# Editing a helical minibinder against ScpB

Target, the SMC-Scp complex subunit ScpB from Candidatus Azambacteria: MAPIASQLESLLFISGDPLSITKIRRVLGDAISDTEIVAAIKELQAGYAKRGIRVLLKDGMAQMVSSPENAPLVASLVKSHMAEELTPAALETLAAICYREPIAKADIDELRGVNSIFSLRSLLMRGLIEKTKEHGVPHYRTTLDFLKKLGIESVHDLPNYDELSKHS

Starting binder, 79 residues: MSEEEEERRRRRREMMEEMMRFLDRHLDALMSDDDDDDEDKEEKKERLLEKFKEIMKEADGNPFKAAAALIALLLLFNS

The two are predicted to dock like this:
Amino acid sequence: MAPIASQLESLLFISGDPLSITKIRRVLGDAISDTEIVAAIKELQAGYAKRGIRVLLKDGMAQMVSSPENAPLVASLVKSHMAEELTPAALETLAAICYREPIAKADIDELRGVNSIFSLRSLLMRGLIEKTKEHGVPHYRTTLDFLKKLGIESVHDLPNYDELSKHS
Amino acid sequence: MSEEEEERRRRRREMMEEMMRFLDRHLDALMSDDDDDDEDKEEKKERLLEKFKEIMKEADGNPFKAAAALIALLLLFNS
Repeated sequence: MAPIASQLESLLFISGDPLSITKIRRVLGDAISDTEIVAAIKELQAGYAKRGIRVLLKDGMAQMVSSPENAPLVASLVKSHMAEELTPAALETLAAICYREPIAKADIDELRGVNSIFSLRSLLMRGLIEKTKEHGVPHYRTTLDFLKKLGIESVHDLPNYDELSKHS
Repeated sequence: MSEEEEERRRRRREMMEEMMRFLDRHLDALMSDDDDDDEDKEEKKERLLEKFKEIMKEADGNPFKAAAALIALLLLFNS
């Protein structure tokens, strides 16, 4: 492991919250380029690819998180939940799912114009969405826990549901 | 301005109004719940509605950003 990747791993572990590339560079020293920081993030991502911890990089923000596949296990340990702050990207992904569920990742990516993999993992980990299988293809839908947290009985109660659930 | 652009602006305005009405009703229902501290809740409601209006101006051209803002505010209020 490169020294920069080891240092970054420690920062992400201790912080727990997303860190911007700019903040990381300021802590590590301005002699280190953004390119070197991104390369270190990619190195960490590769090292964690099949483990219970992952490193996210999105919109210039990096964060160490538990793997989405272990979200139910993590939830059983942590009884509280959450009002943890969702990123704008996660909220946009969640909105797309609310209005179009069940929906496949490719269709979410098309609506958002970006890759939604990290947003989906975050939402899965928090128990706000779940995977379903539609004709053998993974799809996503909101959970009952999400509806409870939002204070609605169905996604159909959301405003403009009929209009936003259709293709524009 | 084309007819298509006029229709798009009109529909966007209608969507915003519906989201505002939904937020207003939803907050009213929550404020009449177990909490009897009406003055603090009313101030919080006004701040949320103003914040939503500001976000709506920035969500031009993307209705899912408007929906995301609505969802964010509802989650914050209920947390």

The site on ScpB was largely hydrophobic. A helical stretch from L91 to R100 lay beside F146, K149 and L150, with L86 and L128 nearby. Binder helix 3 covered this surface, while helix 1 ran along the target's P159–N160 loop and the adjoining E163 and L164. All structures and binding effects described here were computed, and none was measured.

Each design was made from the best one so far, the incumbent, and compared with it. Edits always refer to the binder.

## 1. L75→M / F77→I

Both edits were in helix 3, where L75 touched the target's K149 and L150 and F77 had no steady contact. Predicted affinity was higher, and this design became the incumbent.

M75 kept L150 and reached the target's L86 and L128, although binder N78 lost its hydrogen bond to the K149 backbone. I77 stayed out of the interface. Methionine's long, flexible chain probably suited this recess between leucines, but the two edits were not separated.

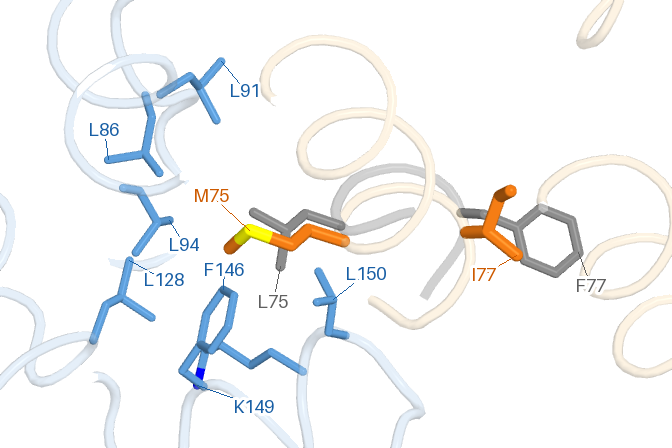
L75→M / F77→I near target L86, L128, K149 and L150, with old side chains gray, new ones orange and target residues blue. Each close-up shows one of several predicted models, with close polar atoms joined by dashes; the text follows the consensus of the predictions, so the two can differ.

## 2. I71→V

I71, in the middle of the helix 3 face, lay against the target's A95, F146 and L150. With valine there, predicted affinity was lower.

V71 retained F146 and L150 and exchanged A95 for L94. Binder H26 and N78 gained hydrogen bonds to the target backbone, which did not make up the difference. Removing even one carbon probably left this hydrophobic pocket less well filled.

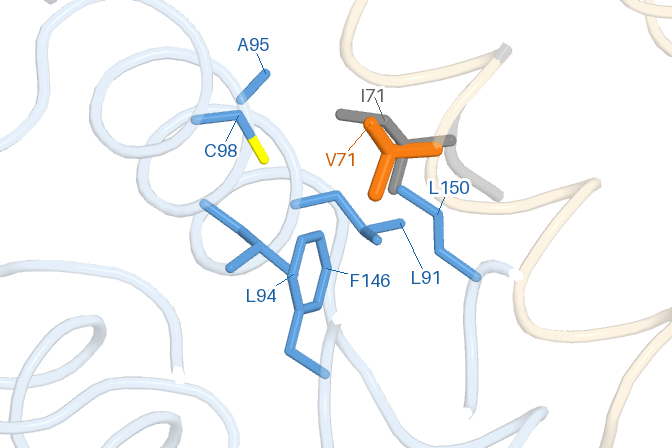
I71→V among target L94, A95, F146 and L150.

## 3. M19→V / N78→A

M19 in helix 1 rested on the target's P159, and N78, at the end of helix 3, hydrogen-bonded to the L150 backbone. The pair gave a much lower predicted affinity.

V19 still met P159, while A78 touched K149 but had no side-chain group for hydrogen bonding. Elsewhere some contacts were gained, but binder F64 lost the target's L164 and I71 lost L150. Either thinner cover over the proline or the missing polar anchor could have been responsible.

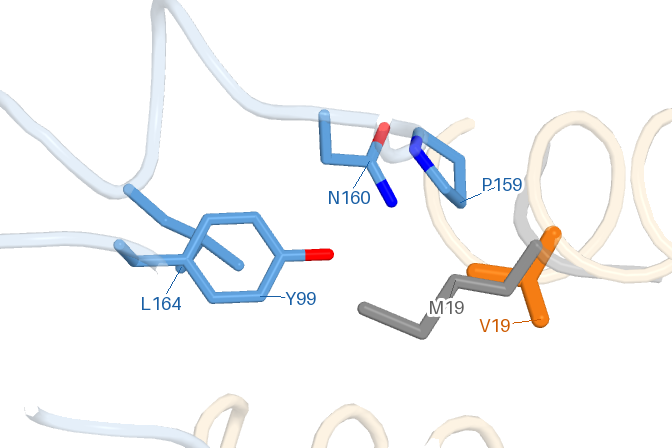
M19→V beside target P159, N160 and L164.

## 4. A68→V / L74→N

In helix 3, A68 sat against the target's L91 and E92, and L74 against L150. Predicted affinity was far lower, and the variant could not be placed on the target with confidence.

There were therefore no reliable new contacts to read. A branched valine may have crowded the close approach at 68, and asparagine would have put a polar amide against a leucine. Either could have been enough.

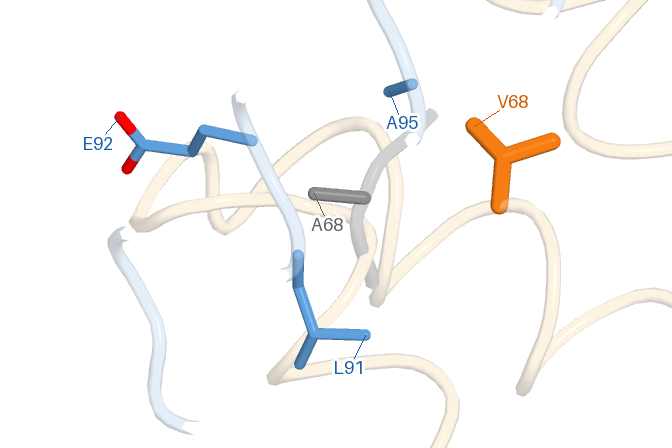
A68→V laid onto the incumbent's pose, with target L91, E92 and A95.

## 5. M15→F / M75→I

M15 in helix 1 touched the target's N160, E163 and L164, and made a backbone hydrogen bond to N160. M75 spanned L86, L128 and L150. Replacing both methionines lowered predicted affinity.

F15 kept N160 and L164 but lost E163 and the hydrogen bond, and I75 reached only L150. Like the original leucine, isoleucine missed L86 and L128, suggesting that length mattered at 75, though F15 may have shared the blame.

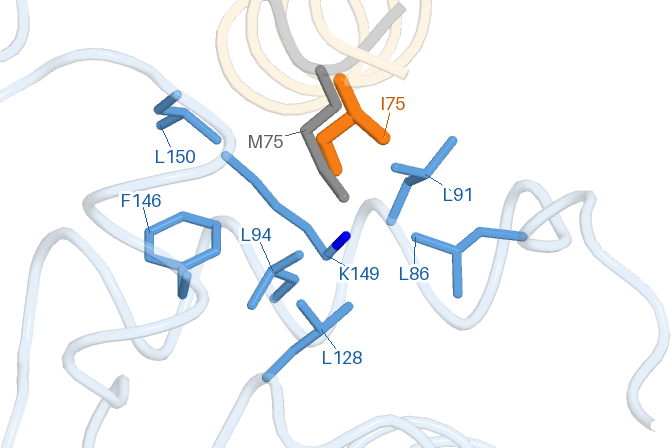
M75→I with target L86, L128, F146 and L150.

## 6. E18→N / A72→G

E18 in helix 1 leaned on the target's N160, and A72 in helix 3 on L91. Predicted affinity came out higher, so both edits were carried forward.

N18 formed a hydrogen bond with N160, as suits an amide that can both donate and accept. G72 only grazed L91, while binder M75 picked up F146. Glycine usually costs helix stability, but here it may have let the helix settle closer. Neither edit was tested alone.

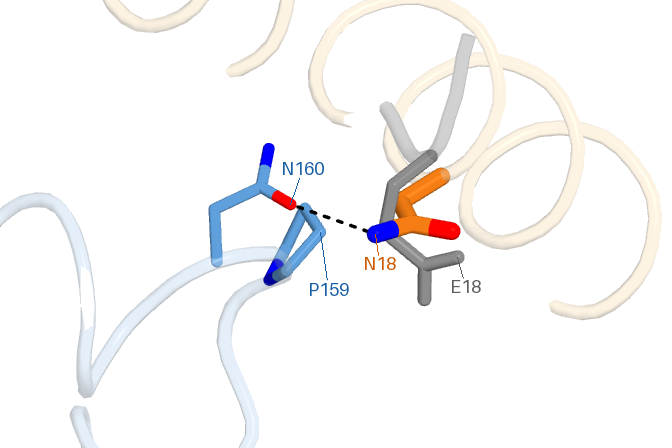
E18→N beside target P159 and N160.

## 7. M15→K / F22→M

This design changed helix 1 at M15, which lay across the target's N160, E163 and L164, and at F22, which covered P159. The result was a lower predicted affinity.

K15 kept the backbone hydrogen bond and formed a salt bridge with E163, but let go of L164. M22 touched L158 and P159. An exposed salt bridge often yields little because both charges must shed water, and it may not have repaid the lost hydrophobic contact or the removal of an aromatic ring from the proline.

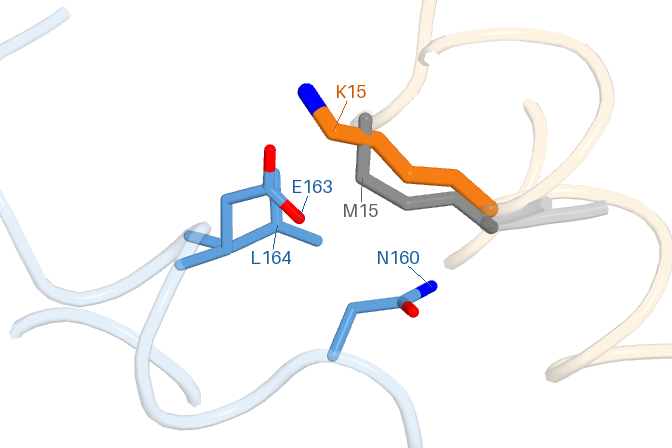
M15→K with target N160, E163 and L164.

## 8. P63→K / F64→Q

At the start of helix 3, P63 touched the target's L164, and F64 lay among A96, Y99, L111 and L164. Predicted affinity was much lower with these edits.

K63 still reached L164, but Q64 merely brushed L111. The hydrogen bonds from binder M15 and N18 to N160 also vanished. A polar glutamine was probably a poor substitute for the ring in this mostly nonpolar hollow, and losing the proline may have altered the start of the helix.

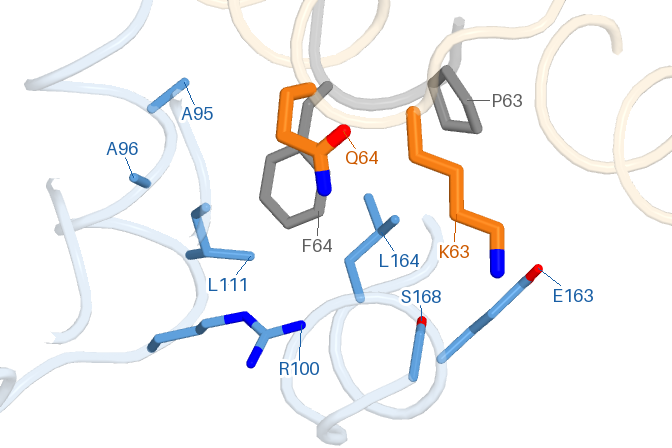
P63→K / F64→Q near target A96, R100, L111 and L164.

## 9. M19→A / F22→V

M19 and F22, a turn apart in helix 1, together covered the target's P159. Shrinking both left predicted affinity far lower.

A19 hardly reached P159, and V22 made only glancing contact with it and D157. Binder M15 now touched the proline, but lost E163 and its hydrogen bond to N160, and F64 lost L164. The small side chains apparently left the proline poorly covered and unsettled the neighboring contacts.

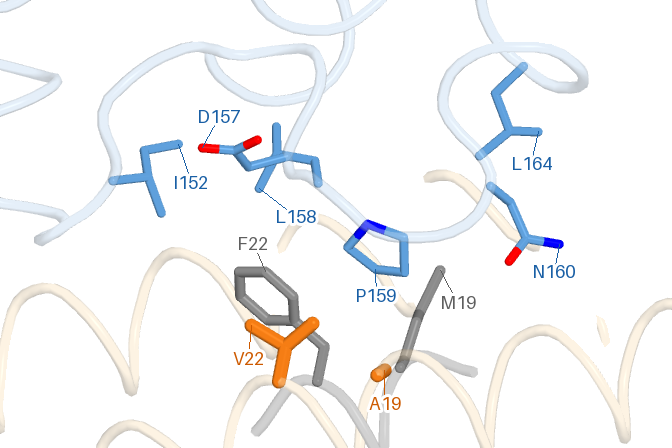
M19→A / F22→V around target D157, L158, P159 and N160.

## 10. A67→L

A67 in helix 3 faced the target's Y99. This single edit brought a much lower predicted affinity.

L67 touched both Y99 and L164, but its binder neighbors paid for it: F64 lost L164, I71 lost C98, and M15 lost its hydrogen bond to N160. The leucine probably acted as a wedge where only a small side chain fitted.

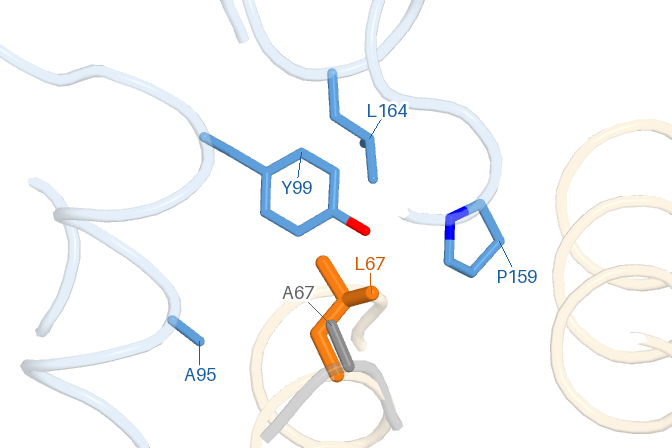
A67→L with target A95, Y99, P159 and L164.

## 11. F64→M / A67→F

These edits took the ring from F64, which touched the target's A96, Y99, L111 and L164, and put one at A67, next to Y99. Predicted affinity was far lower than the incumbent's.

F67 reached Y99, P159, N160 and L164, whereas M64 touched only A95 and A96. As with leucine at 67, the M15 hydrogen bond disappeared. That was consistent with bulk here prying the interface open, although the loss of F64 may also have contributed.

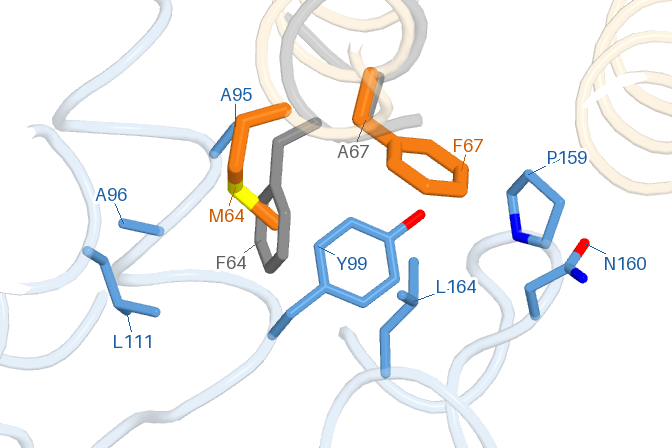
F64→M / A67→F among target A96, Y99, L111, P159 and L164.

## 12. H26→Y

H26 in helix 1 hydrogen-bonded to the backbone of the target's L150 and touched G151. Tyrosine gave a higher predicted affinity, and this design took over as incumbent.

Y26 kept the hydrogen bond but not the G151 contact. Binder F64 gained R100, while I71 lost L150 and M75 lost F146. These shifts did not clearly explain the gain, though the longer tyrosine may have reached the backbone with better geometry.

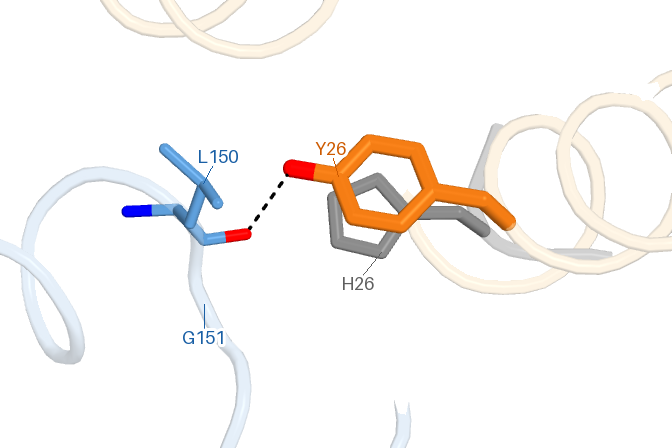
H26→Y beside target L150 and G151.

## 13. L30→V

L30 in helix 1 had no steady contact with the target. Predicted affinity was essentially unchanged, and the incumbent stayed.

V30 also lay outside the interface, which probably explained why the smaller side chain made little difference.

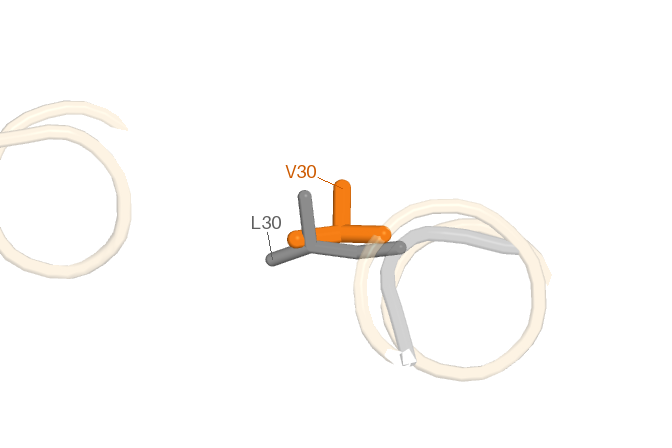
L30→V, with no target residue close enough to draw.

## 14. F22→W / L74→F

F22 covered the target's P159, and L74 lay against L150. With both enlarged, predicted affinity was much lower.

W22 kept P159, touched D157 and hydrogen-bonded to its backbone, and F74 still met L150. However, binder F64 lost L164, and M75 traded L150 for F146. One or both of the larger rings may have displaced helix 3 enough to outweigh the new bond.

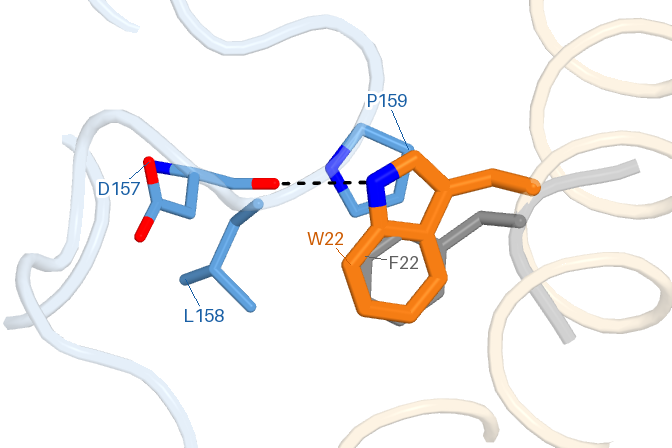
F22→W with target D157, L158 and P159.

## 15. S32→A / K53→D

Neither S32 in helix 1 nor K53 in helix 2 had a steady contact with the target. Predicted affinity stayed about the same, and the edits were not kept.

A32 and D53 likewise made none, so even the charge reversal was presumably too remote to matter.

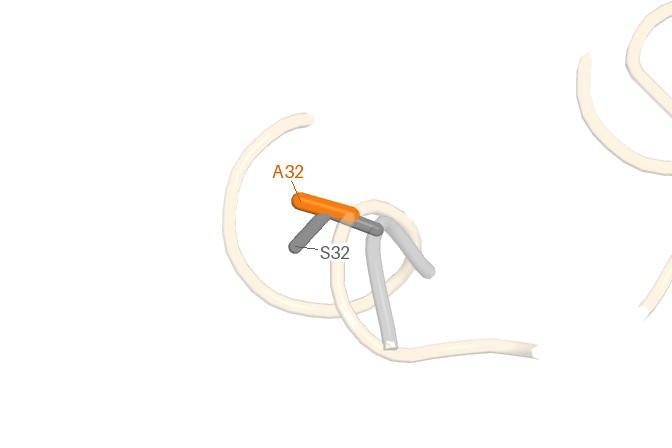
S32→A, with no target residue near enough to be shown.

## What the predictions favor on ScpB

The best was design 12, carrying E18→N / H26→Y / A72→G / L75→M / F77→I. Its predicted affinity was far higher than that of the start, and its interface was modelled with confidence.

Final binder: MSEEEEERRRRRREMMENMMRFLDRYLDALMSDDDDDDEDKEEKKERLLEKFKEIMKEADGNPFKAAAALIGLLMLINS

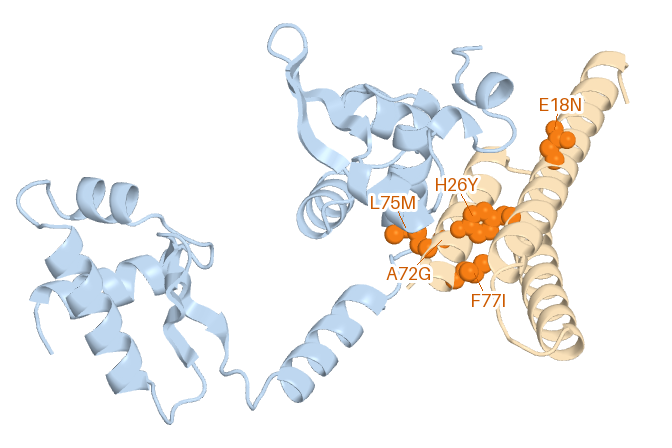
The final complex, with the target pale blue, the binder pale orange and side chains that differ from the start as orange spheres.

The predictions favored a closely fitted hydrophobic face on binder helix 3. That meant an aromatic F64 against the target's R100, L111 and L164, isoleucine at 71 in the pocket by L94, A95, C98 and F146, leucine at 74 on L150, and a long, flexible M75 reaching L86 and L128. Between these, positions 67, 68 and 72 stayed small, with the clearest evidence at 67.

On helix 1, the favored arrangement had M19 and F22 covering the target's P159, and M15 bridging N160 and L164. Polar groups served at the edges, with N18 bonding to N160, Y26 to the L150 backbone and N78 to the K149 backbone. Of the retained edits, only H26→Y was tested alone.

The clearest things to avoid were bulk at 67 and a smaller side chain at 71. Paired edits also argued against stripping the cover from P159, putting polar residues at 64 or 74, and enlarging 22 and 74 together. A new salt bridge or hydrogen bond did not raise predicted affinity when it came at the expense of the existing hydrophobic fit.